# Reviewing a nanobody interface with BamC

The site on outer membrane protein assembly factor BamC poses a problem of mixed chemistry. Its strands set the hydrophobic W36, L79 and W81 among polar residues such as N32, N83, K89 and S91, with loops rich in proline, glycine and threonine alongside. A binder has to cover the nonpolar surface without stranding the polar groups around it. Here the binder is a 117-residue nanobody, numbered sequentially along its chain, as is the target.

All structures and outcomes below come from computational prediction and assessment of the interface, not from measurement.

Target sequence: MNNSCCRSLAIASLCILLVGCYKAFPPVKSANVTHWQDGKPQATAQQLDPEQVKKLSDWLQSHRWGWHPVMATYQPSRLVWINHADDTKTSANLMKKVITVGQHQRSLSETESQELHSIIGAQEGG

Starting nanobody: DVQLVESGGGVVQPGGSLRLSCVASGYDSFYWTYGWYRQAPGKEREKVAHIVGGIGPIYADSAKGRFTISRDESKNTVYLQMNSLRPEDTAAYYCRAENILTGESYWGQGTLVTVSS

A model of the two together, with the target as the first chain:
Amino acid sequence: MNNSCCRSLAIASLCILLVGCYKAFPPVKSANVTHWQDGKPQATAQQLDPEQVKKLSDWLQSHRWGWHPVMATYQPSRLVWINHADDTKTSANLMKKVITVGQHQRSLSETESQELHSIIGAQEGG
Amino acid sequence: DVQLVESGGGVVQPGGSLRLSCVASGYDSFYWTYGWYRQAPGKEREKVAHIVGGIGPIYADSAKGRFTISRDESKNTVYLQMNSLRPEDTAAYYCRAENILTGESYWGQGTLVTVSS
């Protein structure tokens, strides 16, 4: 996947390629999760409790490498509606093998996928 | 109340293009999802395309490769660019907004698209 860390960015400079795979998201202040099937939310959003928020925020802080610009259209699966500590807002789409966060995406190992799905109170793949 | 006003429908020849617009008013858009639906005469309403927050768009199989949904947050407007139109695309097209926190949803009144040979 990451033979060249920032291959899909078409970045001309070596320094940009090295930084382009690095992404530090602001800490999470609050979040809501919607579960989707066949393009439909299965229920209204469920707010994450403070422990879930901390775990999600810590997970993002410990996984700063491997990010790329969003490269494909993805169906919604487990959407996390994030309000960050700096009052910016992003949406994340948690799938089995990929997570998107805002305009960035990252491949997930099986362990990483299970960790994230556990944090938000969901099962993989839906 | 959220109000949705669709525009851009009309009559077009097969292979032609149309751009539909849906202007939404009166709310914070982050927690809202938007979709385009259509209903052909004698058929059930079906989803055409859907855009959710900052997540990339979702298309029905019949729309993939021909239609593009997009959103201009500064104008609170959702677009459906329809290319390579076919007679089967003839339908009333509806915009829908749904709030993921409350479950509230609203429909526009529809805009008619006719693709005739």
């Amino acid at each position: 996947m990451n033979n060249s860390c920032c291959r899909s960015l078409a970045i001309a400079s070596l320094c940009i390629l090295l930084v382009g795979c690095y992404k530090a998201f602001p800490p999470v202040k609050s979040a809501n999760v919607t579960h989707w099937q066949d393009g439909k939310p299965q229920a209204t959003a469920q707010q994450l409790d403070p422990e879930q928020v901390k775990k999600l925020s810590d997970w993002l802080q410990s996984h700063r490498w491997g990010w790329h610009p969003v490269m494909a259209t993805y169906q919604p699966s487990r959407l996390v509606w994030i309000n960050h500590a700096d009052d910016t807002k992003t949406s994340a789409n948690l799938m089995k093998k990929v997570i998107t966060v805002g305009q960035h995406q990252r491949s997930l190992s099986e362990t990483e996928s299970q960790e994230l799905h556990s944090i938000i109170g969901a099962q993989e793949g839906g | 109340d959220v109000q949705l006003v669709e525009s851009g429908g009309g009559v077009v020849q097969p292979g032609g293009s149309l751009r539909l617009s849906c202007v939404a008013s009166g709310y914070d858009s982050f927690y809202w999802t938007y979709g385009w639906y259509r209903q052909a005469p004698g058929k059930e309403r079906e989803k055409v395309a859907h855009i959710v927050g900052g997540i990339g768009p979702i298309y029905a199989d019949s729309a993939k490769g021909r239609f593009t949904i997009s959103r201009d947050e500064s104008k609170n407007t959702v677009y459906l660019q329809m290319n390579s139109l076919r007679p089967e695309d003839t339908a009333a097209y509806y915009c829908r907004a749904e709030n993921i926190l409350t479950g509230e949803s609203y429909w526009g009144q529809g805009t008619l698209v006719t693709v005739s040979s």

Each round mutates the baseline, meaning the best design so far, and is compared with it.

## 1. L101->N

The binder's L101, in CDR3, packs against the target's strand residue N32. L101->N is likely to be highly detrimental to binding, and the baseline stands. The model finds no reliable pose for the mutant. Although N32 is polar, the leucine probably contributes nonpolar bulk that an amide cannot replace.

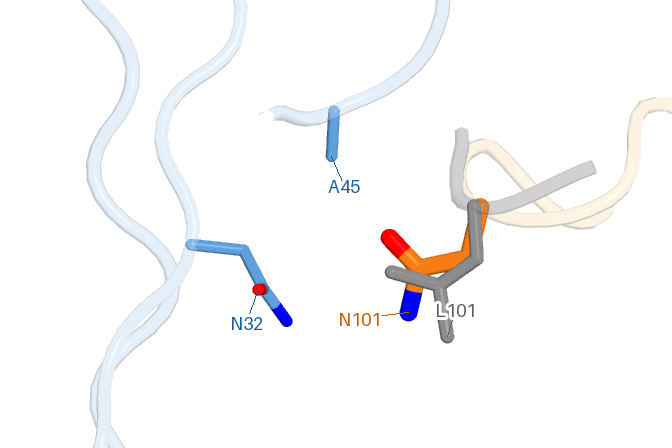
L101->N beside target N32 and A45, with the old side chain gray, the new one orange and target residues blue. These views use one predicted model apiece and draw its polar contacts as dashes; a bond that most other predictions lack is treated as absent in the text.

## 2. F30->S

F30, in the binder's CDR1, lies against target W81, K89 and T90. In the prediction, F30->S seems strongly unfavorable to binding, so phenylalanine stays. No trustworthy complex emerges. Serine is presumably too small and polar to cover the tryptophan ring and the aliphatic stem of the lysine.

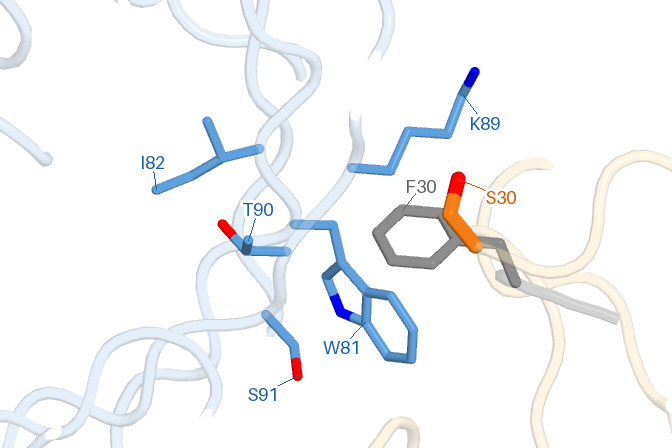
F30->S with target W81, K89 and T90.

## 3. I58->V

The binder's I58, in CDR2, rests on the target's loop residue P76. Should I58->V be adopted, the target is predicted to be held about equally tightly, so the baseline is unchanged. Valine still reaches P76, and binder H50 picks up a contact with target G39. The extra carbon of isoleucine appears to add little.

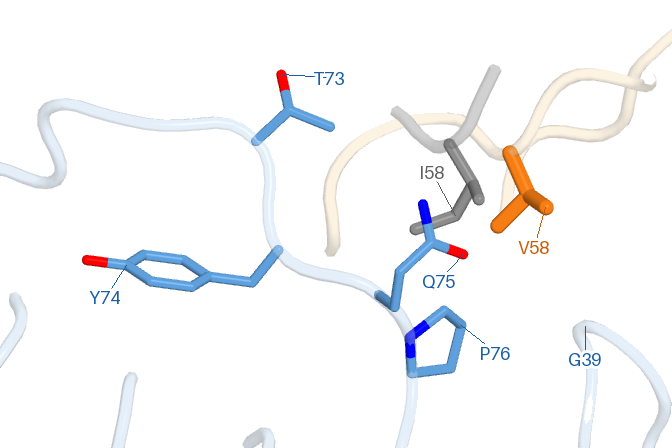
I58->V near target G39 and P76.

## 4. V52->G

V52, in the binder's CDR2, sits against the hydrophobic cluster of target W36, L79 and W81. Per the model, binding after V52->G moves downward, and valine is retained. The mutant cannot be placed with confidence. Removing the side chain probably leaves the cluster uncovered and may also loosen the CDR2 backbone.

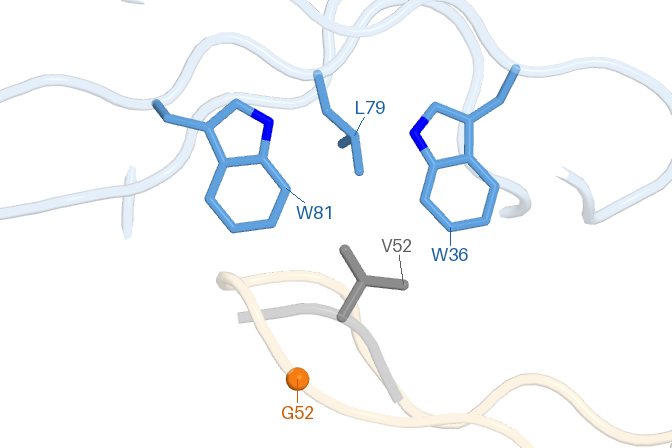
V52->G facing target W36, L79 and W81.

## 5. I55->L

The binder's I55, also in CDR2, touches target L79, S91 and N93. The binder bearing I55->L is predicted to engage the target about as tightly as the baseline does, and the mutation is not kept. Leucine holds on to L79 and trades S91 and N93 for P76, apparently an even exchange between side chains of equal size.

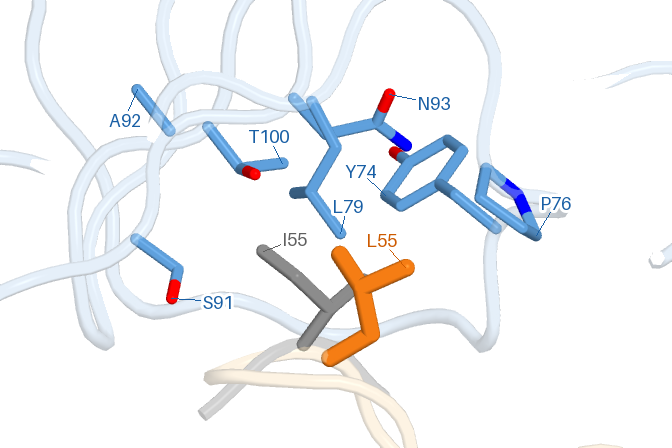
I55->L among target P76, L79, S91 and N93.

## 6. P57->T

P57, in the binder's CDR2, only grazes target T73. P57->T is likely to be beneficial for binding, and it enters the baseline. Threonine packs against T73, hydrogen bonds to it, and forms a backbone-to-backbone hydrogen bond with target Y74. Nearby, binder I55 leaves L79 for target T100. Proline has neither a backbone NH nor a hydroxyl, so supplying both plausibly lets CDR2 pair with this loop.

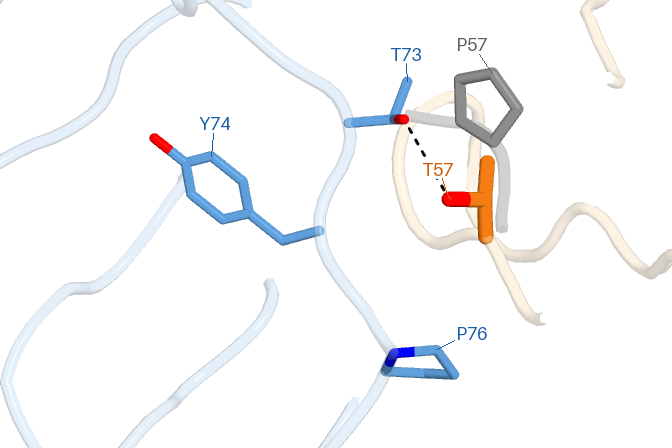
P57->T alongside target T73, Y74 and P76.

## 7. F30->Y/G53->M/I55->T

In the baseline, binder F30 covers target W81, K89 and T90, and binder G53 makes a backbone hydrogen bond to target S91. Binder I55 contacts target T100 and pairs its backbone with that of Y74. Together, F30->Y/G53->M/I55->T seems very unfavorable to predicted binding, and none of the three is carried forward. The model yields no dependable pose. The added hydroxyl at 30, crowding at 53 or polarity at 55 could each be responsible, and this round cannot separate them.

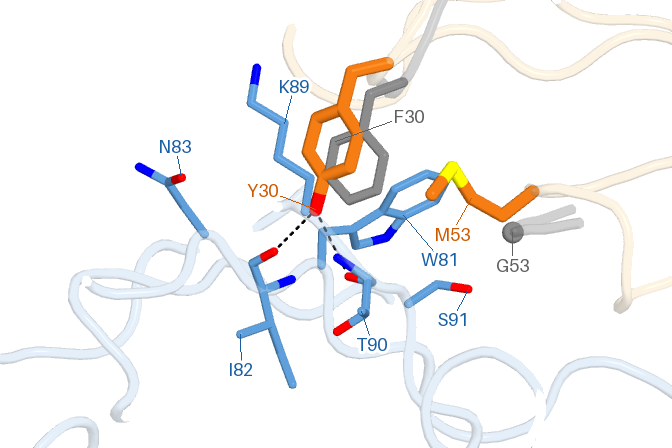
F30->Y and G53->M with target W81, N83, K89, T90 and S91.

## 8. I55->V

Binder I55 still has its contact with target T100 and its backbone bond to Y74. With I55->V, the target is expected to be held about as tightly as before, so isoleucine remains. Valine keeps the T100 contact, while the backbone bond drops out at no evident cost. Taken with round 5, this suggests that the exact aliphatic shape matters little here.

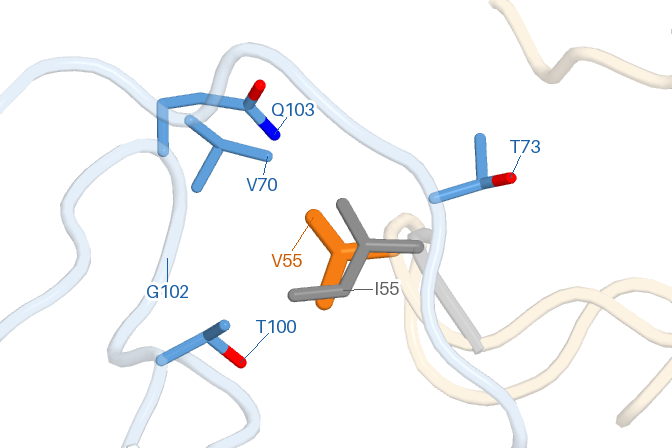
I55->V near target V70, T73 and T100.

## 9. F30->L

The ring of binder F30 spans target W81, K89 and T90. Per the model, binding after F30->L falls sharply, and the baseline stands. As with serine, no credible pose is found. Hydrophobicity alone therefore looks insufficient, and the patch probably needs the broad, flat face of an aromatic ring.

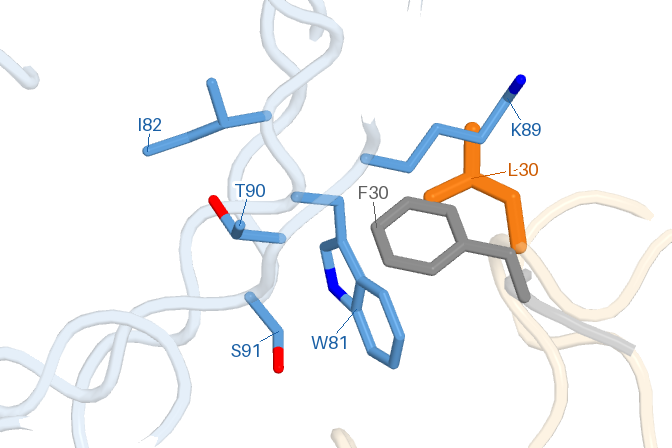
F30->L against target W81, K89 and T90.

## 10. I100->T

The binder's I100, in CDR3, packs against target T34 and W81 and shares a backbone hydrogen bond with A45. The binder bearing I100->T is predicted to engage the target less tightly than the baseline does, and it is set aside. Threonine preserves the A45 bond and the W81 contact but loses T34. Its hydroxyl may be poorly suited to this largely nonpolar spot.

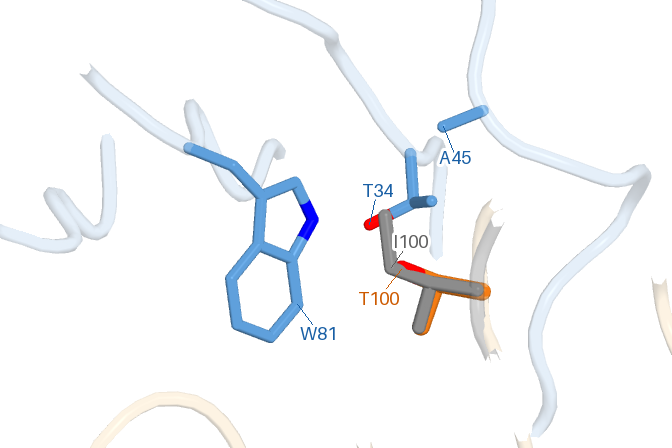
I100->T with target T34, A45 and W81.

## 11. I100->V

The starting point is again binder I100, touching target T34 and W81 and bonded to the backbone of A45. I100->V is likely to benefit binding, and it joins the baseline. Valine keeps all three interactions, and binder Y31 gains a hydrogen bond to target N83. Valine and threonine are nearly the same shape, so their opposite outcomes point to a preference for nonpolar character. The advantage over isoleucine is less clear, though a smaller side chain may let the neighboring loops settle better.

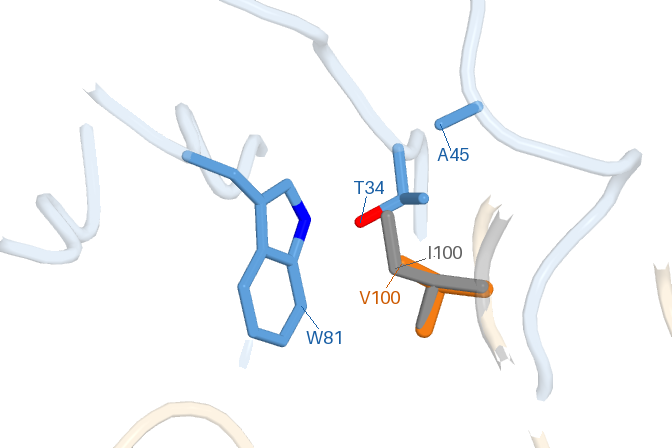
I100->V with target T34, A45 and W81.

## 12. V52->M

Binder V52 contacts target W36, L79 and W81 at once. In the model, V52->M seems unfavorable to binding, so valine stays. Methionine keeps W36 and L79 and reaches P76, but it gives up W81, and binder H50 loses its contact with W36. Since both glycine and methionine do worse, the cluster appears to suit a compact, branched side chain.

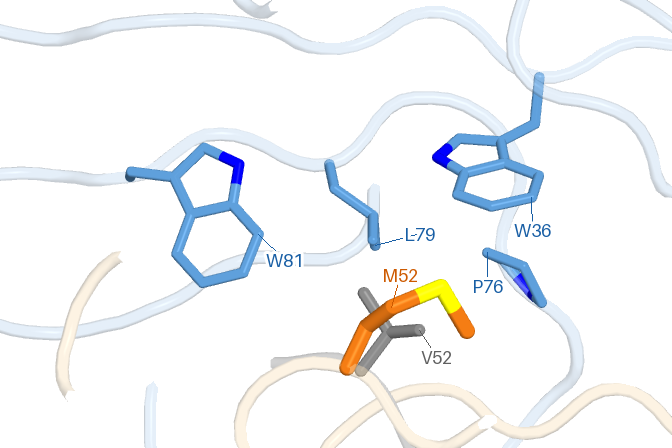
V52->M among target W36, P76, L79 and W81.

## 13. G54->Q

G54, in the binder's CDR2, makes only glancing contact with target S91. Should G54->Q be adopted, the target is predicted to be held more tightly, and this design becomes the baseline. Glutamine forms hydrogen bonds with S91 that involve both backbone and side-chain groups, while the bond between binder Y31 and target N83 disappears. Satisfying the polar groups of S91 probably outweighs that loss.

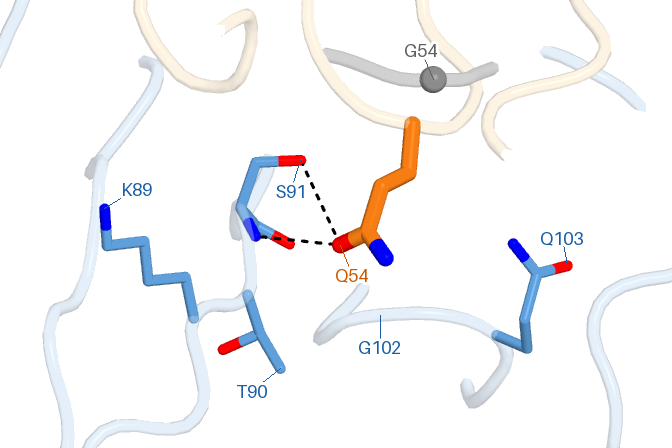
G54->Q beside target K89, T90 and S91.

## 14. L101->A

Binder L101 continues to lean on target N32. Per the model, binding after L101->A drops steeply, and leucine is retained. Alanine merely brushes target T44 and A45. Binder Y31 now packs against N32 and hydrogen bonds to it, but this does not compensate. With asparagine also faring badly, the position seems to need both size and hydrophobicity.

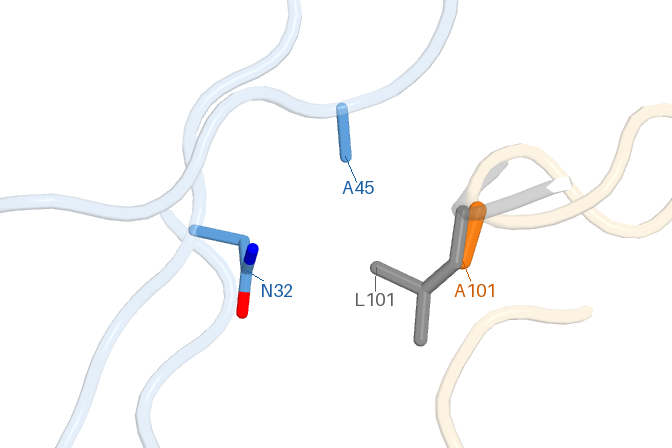
L101->A near target N32 and A45.

## 15. G56->T/I58->F/G103->L

In the binder's CDR2, G56 hardly reaches target Y74, while I58 now contacts W36, G39 and P76. In CDR3, binder G103 just grazes target T44. The binder bearing G56->T/I58->F/G103->L is predicted to engage the target more tightly than the baseline does, and all three mutations are carried forward.

T56 takes over the contact with P76, F58 lies against target D38 and G39, and L103 packs against target P41, A43 and T44. Binder Y31 regains its bond to N83 and binder T33 picks up W36, although Q54 loses its hydrogen bonds with S91. Wider coverage of the target's loops is a plausible explanation, but no single mutation can be credited.

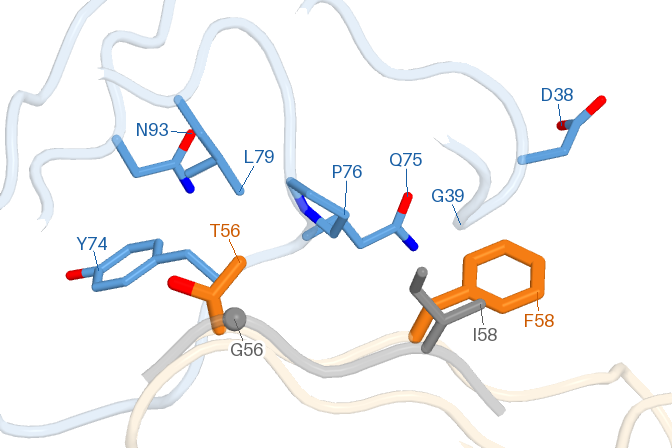
I58->F and G56->T with target D38, G39, Y74 and P76.

## 16. F30->R/I55->L/L101->I

Binder F30 covers target W81, K89 and T90, and binder L101 touches target N32. Binder I55 contacts target V70 and T100 and pairs with the backbone of Y74. F30->R/I55->L/L101->I is likely to be severely detrimental to binding, and the baseline stands. No convincing pose is obtained. Arginine is a natural suspect, since it replaces a sensitive ring and would bring positive charge near K89. I55->L was neutral on an earlier baseline, but L101->I is untested alone, so the cause remains open.

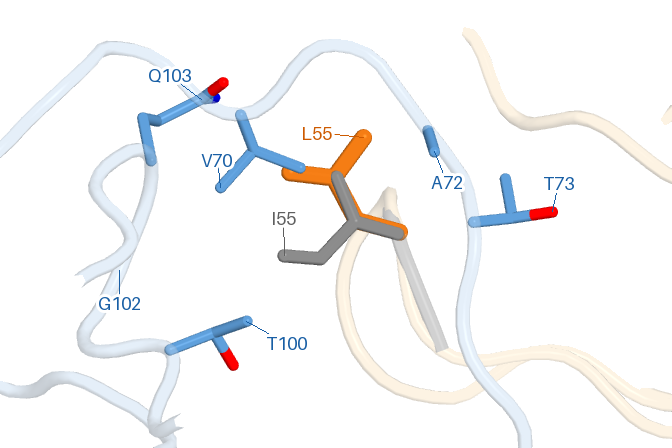
I55->L near target V70, T73 and T100.

## 17. Y31->D

Y31, in the binder's CDR1, packs against target W81 and hydrogen bonds to N83. In the prediction, Y31->D seems strongly unfavorable to binding, so tyrosine stays. The model cannot settle on a reliable complex. Binding was predicted to improve in rounds 13 and 15 whether the N83 bond was lost or gained, so replacing the ring beside W81 with a charge is the likelier problem.

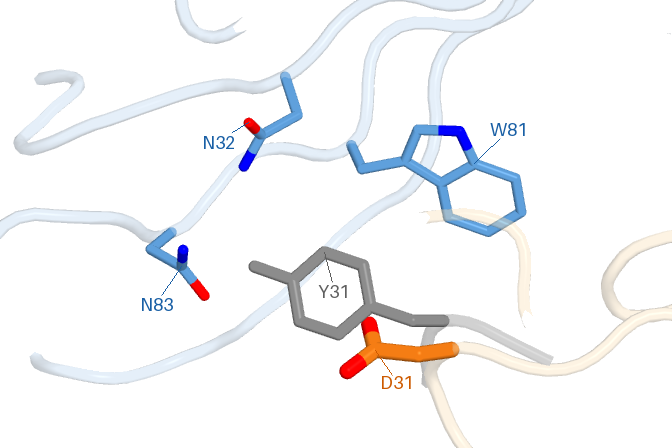
Y31->D with target N32, W81 and N83.

## The resulting design

The best design is that of round 15, which carries G54->Q/G56->T/P57->T/I58->F/I100->V/G103->L. Its interface is modelled with confidence, and it is predicted to bind far better than the starting nanobody.

Final nanobody: DVQLVESGGGVVQPGGSLRLSCVASGYDSFYWTYGWYRQAPGKEREKVAHIVGQITTFYADSAKGRFTISRDESKNTVYLQMNSLRPEDTAAYYCRAENVLTLESYWGQGTLVTVSS

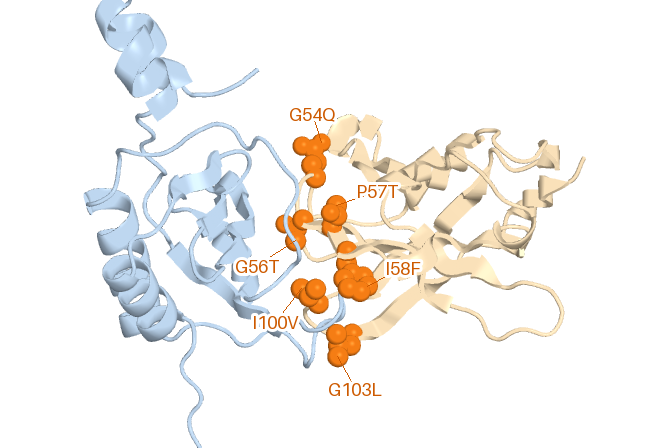
The whole final complex, with the target pale blue, the binder pale orange and side chains that differ from the start as orange spheres.

## What this target wants from a binder

The predictions favor close nonpolar coverage of target W81 and its neighbors on the strands. On the binder, that means phenylalanine at 30, tyrosine at 31, a compact valine at 52 against W36, L79 and W81, and valine at 100 against T34 and W81. Leucine at 101, on target N32, matters far more than its modest contact suggests.

Around this core, the predictions favor threonine at binder position 57, hydrogen bonded to target T73 and Y74. Glutamine at 54 helps when introduced, though its bonds to S91 do not persist. Binder T56, F58 and L103 are favored as a set for covering the loops, and position 55 tolerates isoleucine, leucine or valine. The salt bridge from binder D28 to target K89 and the hydrogen bond from framework K47 to the backbone of target G39 appear in the final model but are untested.

The predictions argue against giving up the rings at binder positions 30 and 31, removing or lengthening the side chain at 52, placing a polar group at 100, and putting a small or polar residue at 101.